Client: The target is a DUF3077 domain-containing protein: MNALLRARPIDPENSFFKVNPGLSKREALDEASVILAGLSDILISLVEGSPMDGNGYHALAYLSDAAKALVDAAIPLPAEEAEIAAALNAKERRQ

The starting minibinder is: SDLENLLAMVKVVASGPMSKDLKIRIITNLASVVYFLNYDGEEDEVDELIEEVAEEAAGDDEEFKEELKEELKEAIEEAAEAKKKDDDDDD

Consultant: Every structure here, and every verdict on whether binding rises, falls or holds, is computed rather than measured.

Client: What do P17I and L37E do in the first round?

Consultant: The binder's loop residue Pro17 rests on target Tyr57, and Leu37, in helix 2, lies against target Leu29 and Ser33. The modelled interface deteriorates sharply, and no reliable pose emerges. Burying a charge beside a leucine may be costly, as may losing proline's rigidity.

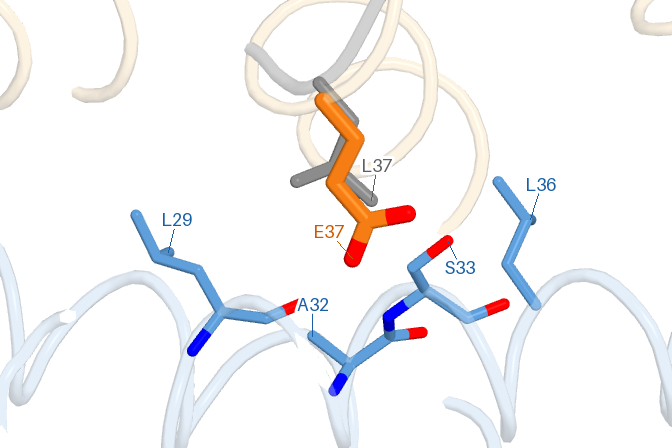
L37E is overlaid on the earlier pose near target Leu29, Ser33 and Leu36, with the old side chain gray, the new one orange and target residues blue. Dashes in these pictures mark polar contacts in a single prediction; the text goes by what most predictions agree on, which may be fewer bonds.

Client: What about V12L and G16A?

Consultant: Val12, in binder helix 1, touches target Leu43 and Leu46, while Gly16 grazes target Tyr57. The ranking is essentially unchanged, so neither is kept. Leu12 meets the target's Leu43, Ile44 and Val47, and Ala16 settles on its Tyr57, but that extra packing brings no evident gain.

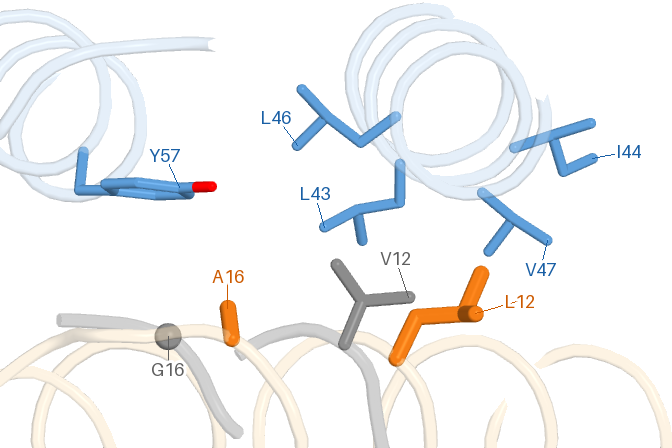
V12L and G16A are shown with target Leu43, Ile44, Leu46, Val47 and Tyr57.

Client: And R25A with N29T?

Consultant: In binder helix 2, Arg25 forms a salt bridge with target Asp65, while Asn29 hydrogen-bonds to target Ser64 and Asp65 and leans on Lys68. The variant scores far below the running best, with no dependable placement. Alanine cannot pair with aspartate, and threonine is shorter than asparagine, so a polar anchor is probably lost.

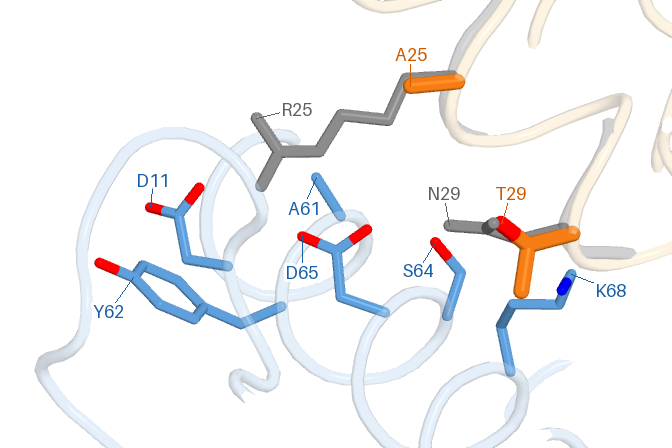
R25A and N29T are overlaid on the earlier pose near target Ser64, Asp65 and Lys68.

Client: How do E78T and A82F fare in helix 4?

Consultant: Binder Glu78 has no lasting target contact, and Ala82 touches target Ile75. The result is level with the running best, which stays. Thr78 makes no stable contact either, and Phe82 still meets target Ile75, suggesting room for bulk but little reward.

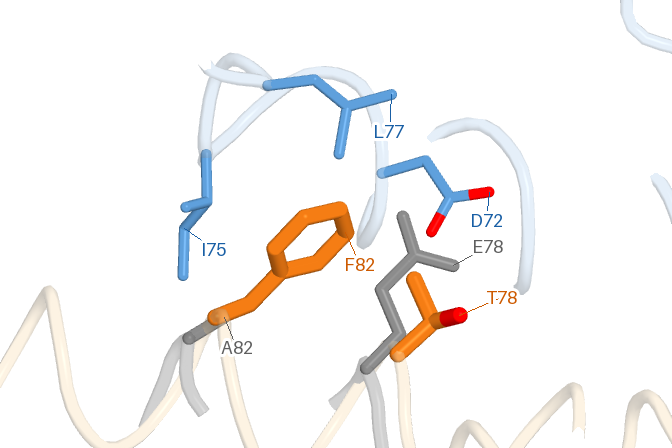
E78T and A82F are shown with target Asp72, Ile75 and Leu77.

Client: Suppose R25A comes with N29L?

Consultant: These again replace the binder residues that bond to target Ser64 and Asp65. The pair is computed to be strongly unfavorable, and the pose is uncertain. Leucine is about asparagine's size but its side chain cannot hydrogen-bond. Both rounds here include R25A, however, so the cost at position 29 remains unresolved.

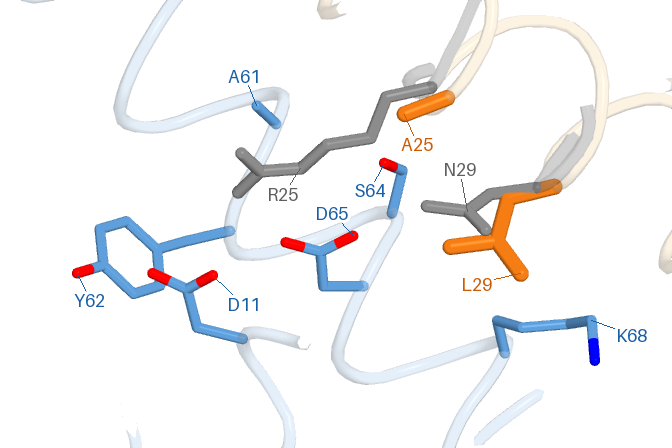
R25A and N29L are overlaid on the earlier pose near target Ser64, Asp65 and Lys68.

Client: What happens with V12G and F36A?

Consultant: Binder Val12 sits against target Leu43 and Leu46, and Phe36, in helix 2, against target Leu29, Val71 and Ile75. The modelled interface improves, making this the running best. Gly12 only brushes the target's Leu43 and Val47, and Ala36 its Val71, but binder Ala8 and Lys11 now reach target Ile44 and Val47, respectively. Less bulk may let the helices settle differently, though neither swap can claim the credit alone.

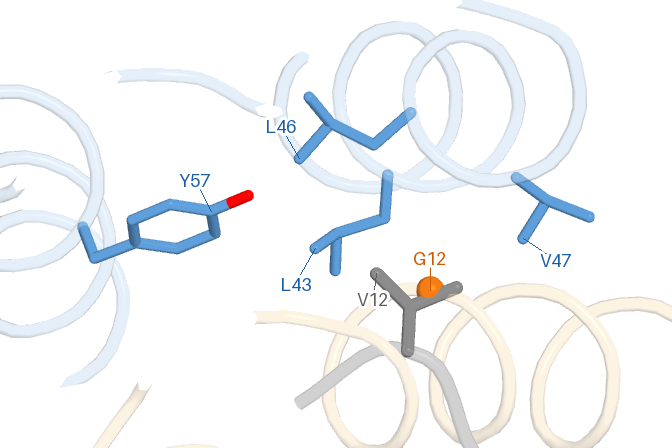
V12G is shown with target Leu43, Leu46, Val47 and Tyr57.

Client: What follows from M18L and L22E?

Consultant: The binder's loop residue Met18 touches target Tyr57, and Leu22, in helix 2, touches target Tyr57 and Ala61. The ranking hardly moves, and both swaps are set aside. Leu18 keeps its contact, while Glu22 just skims target His58. A new backbone hydrogen bond from binder Gly12 to target Tyr57 may offset the lost packing.

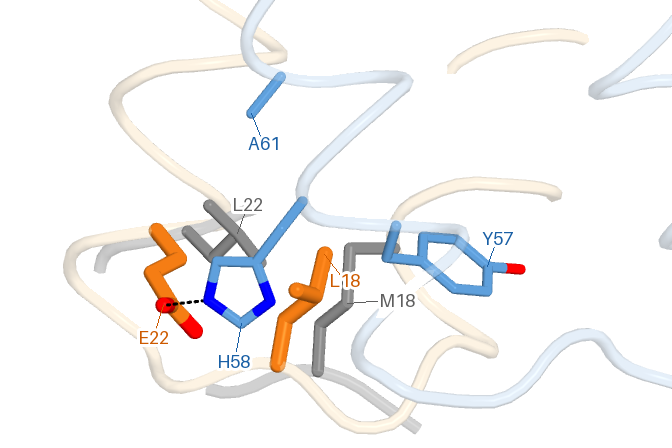
M18L and L22E are shown with target Tyr57, His58 and Ala61.

Client: And V34A with D86G?

Consultant: Val34, in binder helix 2, rests on target Leu36. Asp86, in helix 4, pairs with target Lys25 and touches Ile75. This design ranks lower and is dropped. Ala34 scarcely reaches its partner, Gly86 loses steady contact, and some packing elsewhere disappears. Either the thinner hydrophobic contact or the missing salt bridge could be responsible.

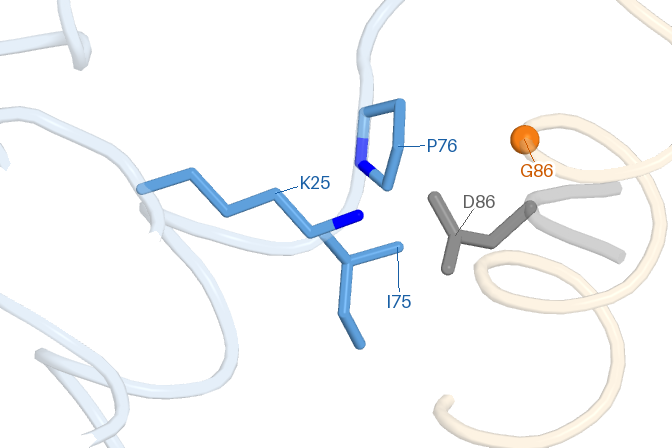
D86G is shown with target Lys25, Ile75 and Pro76.

Client: Next, I26F and V34W?

Consultant: In binder helix 2, Ile26 touches only target Ala61, and Val34 only target Leu36. The swaps are expected to help, and both enter the running best. Phe26 spans the target's Leu39, Leu43, Leu60, Ala61 and Ser64, while Trp34 stays on its Leu36. The phenyl ring plausibly fills a hydrophobic hollow between target helices, although tryptophan may contribute too.

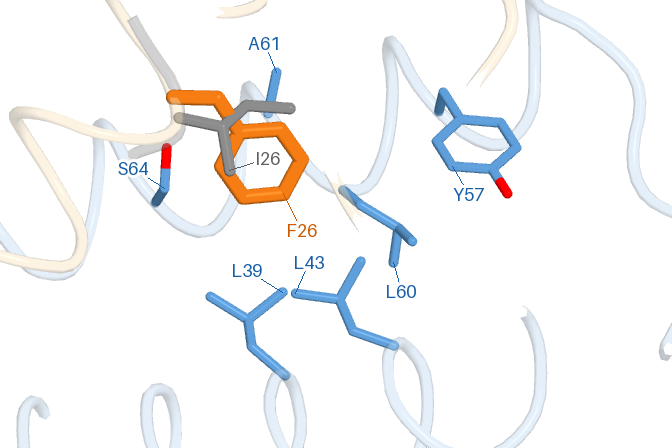
I26F is shown with target Leu39, Leu43, Leu60, Ala61 and Ser64.

Client: How about A8L and L22M?

Consultant: Ala8, in binder helix 1, touches target Ile44, and Leu22 now lies against target His58 and Ala61. The variant roughly ties with the running best and is not adopted. Leu8 keeps the same partner, and Met22 retains only target His58, which binder Met18 also reaches. Both positions seem tolerant.

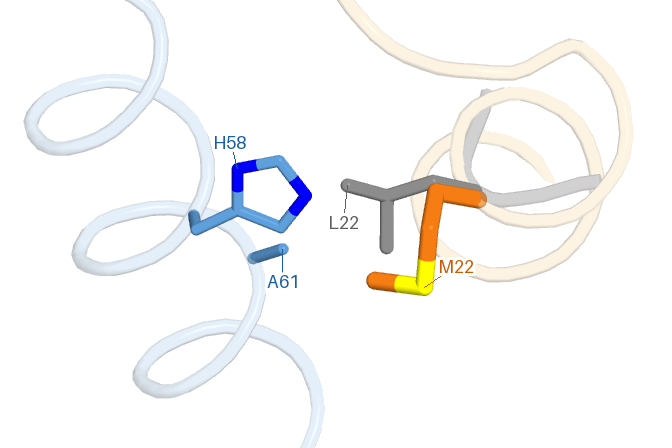
L22M is shown with target His58 and Ala61.

Client: What if L22M joins P17A and L37H?

Consultant: Binder Leu22 contacts target His58 and Ala61, Pro17 target Tyr57, and Leu37 target Leu29, Ala32 and Ser33. Together the swaps are expected to hurt badly. Met22 keeps only target Ala61, and Ala17 barely reaches target Gly54 and Tyr57. His37 retains its neighbors and adds a hydrogen bond to target Leu29's backbone. Since L22M was tolerated before, losing the proline or making position 37 polar is the likelier cause.

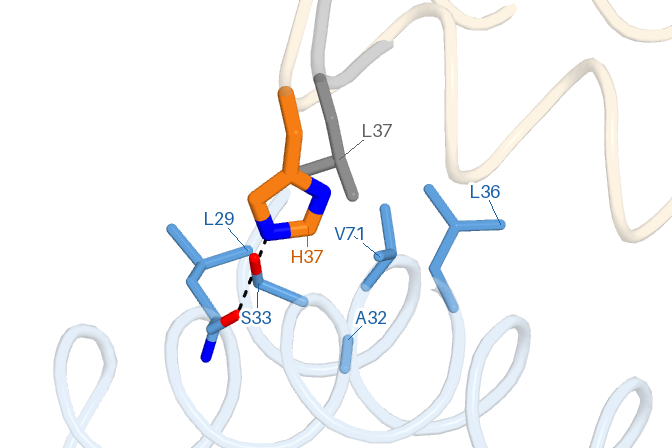
L37H is shown with target Leu29, Ala32, Ser33 and Leu36.

Client: What do R25F and K85R give?

Consultant: Binder Arg25 now bridges to target Asp11 and Asp65, and Lys85, in helix 4, rests on target Pro78. The design ranks much lower, with no trustworthy pose. K85R preserves charge, so suspicion falls on putting an uncharged ring between acidic residues, consistent with the earlier rounds that remove Arg25.

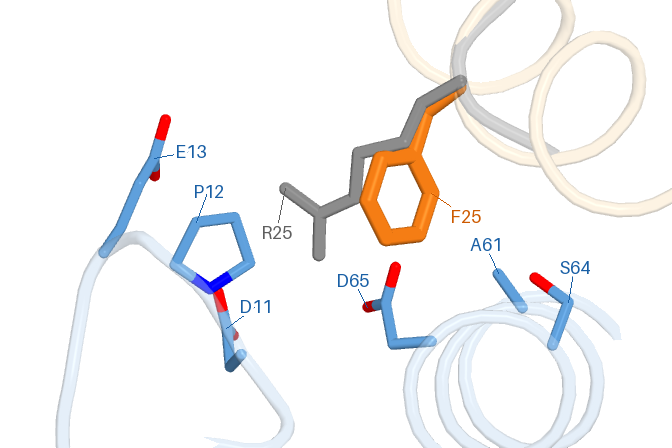
R25F is overlaid on the earlier pose near target Asp11, Pro12 and Asp65.

Client: And N5E, A8L and L22E together?

Consultant: Asn5, in binder helix 1, hydrogen-bonds to target Ser40. Ala8 touches target Ile44, and Leu22 target His58 and Ala61. The combination is computed to be favorable and becomes the running best. Glu5 keeps the hydrogen bond and adds packing on that serine, Leu8 stays on the isoleucine, and Glu22 hydrogen-bonds to target His58, which binder Met18 also touches. A8L and L22E each appeared in neutral rounds, so the gain may come from N5E or from the combination.

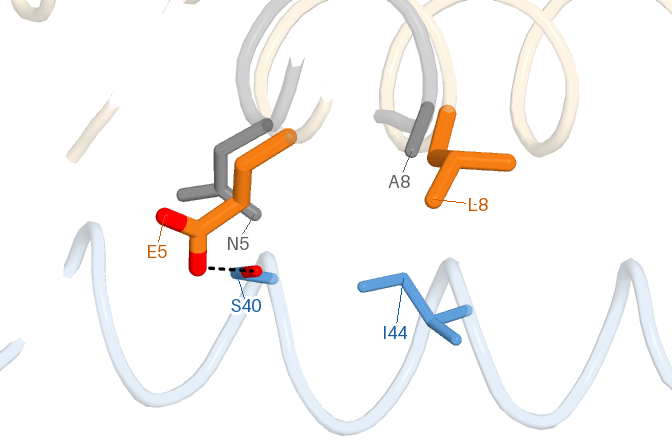
N5E and A8L are shown with target Ser40 and Ile44.

Client: What comes of M18L with W34T?

Consultant: Binder Met18 lies against target Tyr57 and His58, and Trp34 against target Leu36. The pair scores below the running best. Leu18 keeps both partners, but Thr34 hardly touches its own, and binder Leu30 and Glu22 lose packing on target Leu39 and His58, respectively. M18L was tolerated earlier, so the small, polar threonine is the likelier culprit.

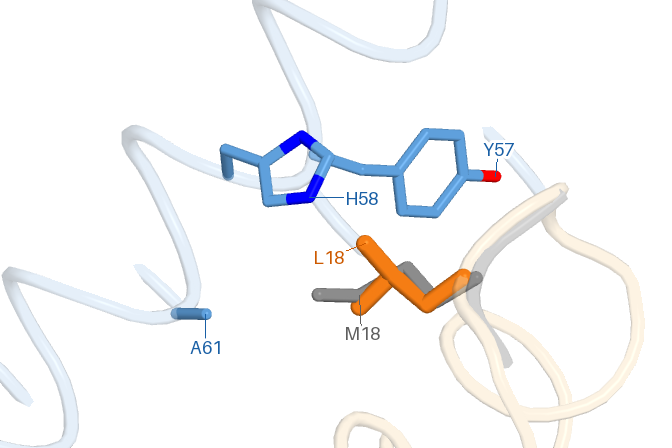
M18L is shown with target Tyr57, His58 and Ala61.

Client: How do F26Y and D86K compare?

Consultant: Binder Phe26 nestles among target Leu43, Leu60, Ala61 and Ser64, while Asp86 pairs with target Lys25 and touches Ile75. The modelled interface deteriorates severely. Tyr26 retains only target Ala61, and Lys86 only target Ile75. The hydroxyl may not fit the hydrophobic hollow, and the charge reversal probably turns attraction into repulsion.

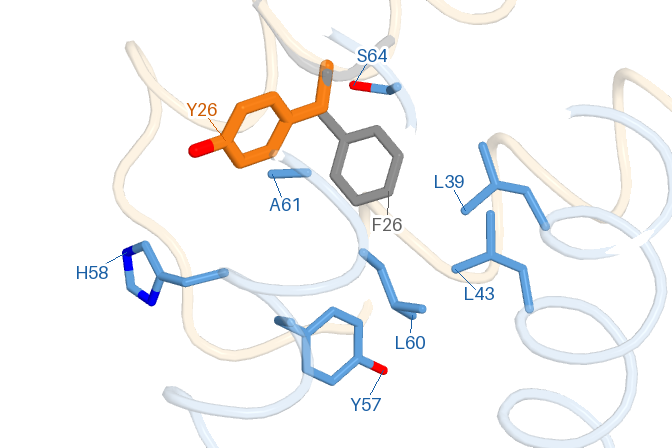
F26Y is shown with target Leu43, Leu60, Ala61 and Ser64.

Client: What about E5R and E42P?

Consultant: Binder Glu5 hydrogen-bonds to and packs against target Ser40, whereas Glu42, in a loop, has no consistent target contact. These swaps are expected to hurt. Arg5 only grazes the target's Ser40, Asp41 and Ile44, and Pro42 also lacks steady contact. The lost hydrogen bond is a plausible reason, though proline could strain the loop.

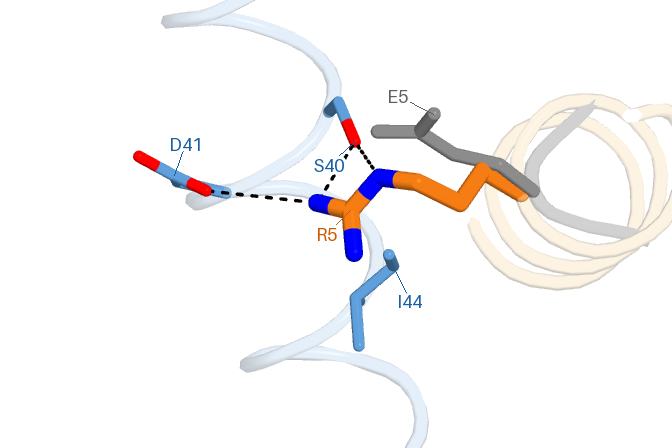
E5R is shown with target Ser40, Asp41 and Ile44.

Client: And V13I, F26L and N29G?

Consultant: Val13, in binder helix 1, touches target Leu43. Phe26 fills the neighboring hollow, and Asn29 bonds to target Ser64 and Asp65. The trio ranks far lower. Ile13 keeps its contact, but Leu26 reaches only target Ala61, Gly29 merely brushes target Lys68, and the contacts with target His58 vanish. Packing and hydrogen bonds go together here, and glycine may also loosen the helix.

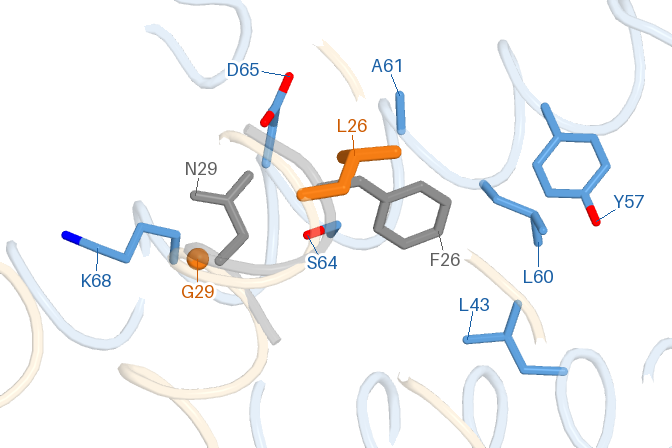
F26L and N29G are shown with target Leu43, Leu60, Ala61, Ser64, Asp65 and Lys68.

Client: What do N29A and E81Y do?

Consultant: Binder Asn29 bonds to target Ser64 and Asp65 and leans on Lys68, while binder Glu81, in helix 4, touches target Leu77. The change is computed to be unfavorable. Ala29 keeps only packing on target Ser64, Tyr81 shifts to target Pro78, and binder Ala82 leaves target Ile75. With Arg25 still present, this hints that asparagine's hydrogen bonds matter themselves, though E81Y may share the blame.

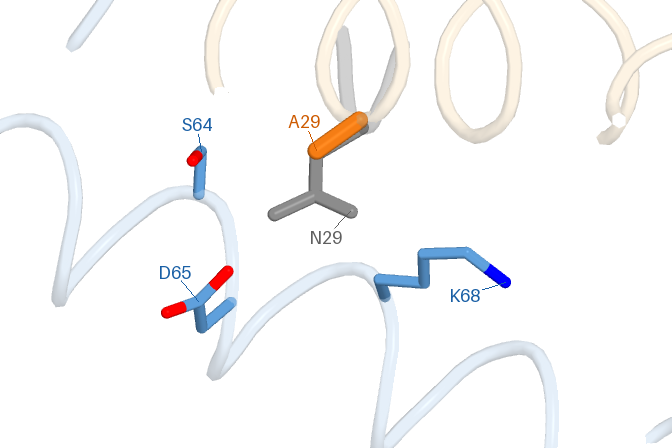
N29A is shown with target Ser64, Asp65 and Lys68.

Client: Which design comes out best overall?

Consultant: The one carrying N5E, A8L, V12G, L22E, I26F, V34W and F36A. It ranks far above the start, with a confidently predicted interface: SDLEELLLMVKGVASGPMSKDEKIRFITNLASVWYALNYDGEEDEVDELIEEVAEEAAGDDEEFKEELKEELKEAIEEAAEAKKKDDDDDD

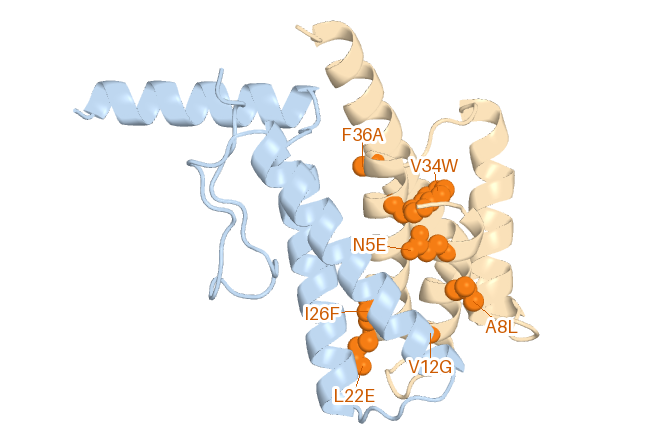
The whole final complex shows the target in pale blue, the binder in pale orange and side chains that differ from the start as orange spheres.

Client: So what does this target want from a binder?

Consultant: The predictions favor an interface centered on binder helix 2, with polar anchors beside hydrophobic packing. Arg25 supplies a positive charge for target Asp65, and Asn29 an amide for target Ser64 and Asp65. Phe26 fills the hollow by target Leu43 and Leu60. Trp34 covers target Leu36, and Leu37 meets target Leu29, alongside binder Leu30 and Val33, which were never varied.

Around that core, they favor Pro17 against target Tyr57, an acidic Asp86 facing target Lys25, and hydrogen-bonding glutamates at binder positions 5 and 22 for target Ser40 and His58. Small residues at binder positions 12 and 36 are favored as a pair, so more bulk is not always useful.

They argue against removing Arg25, Asn29 or Pro17, putting tyrosine or leucine at binder position 26, going below valine's hydrophobic bulk at 34, making 37 polar, or placing positive charges at 5 or 86. Because every round combines swaps, each single-position preference remains an inference.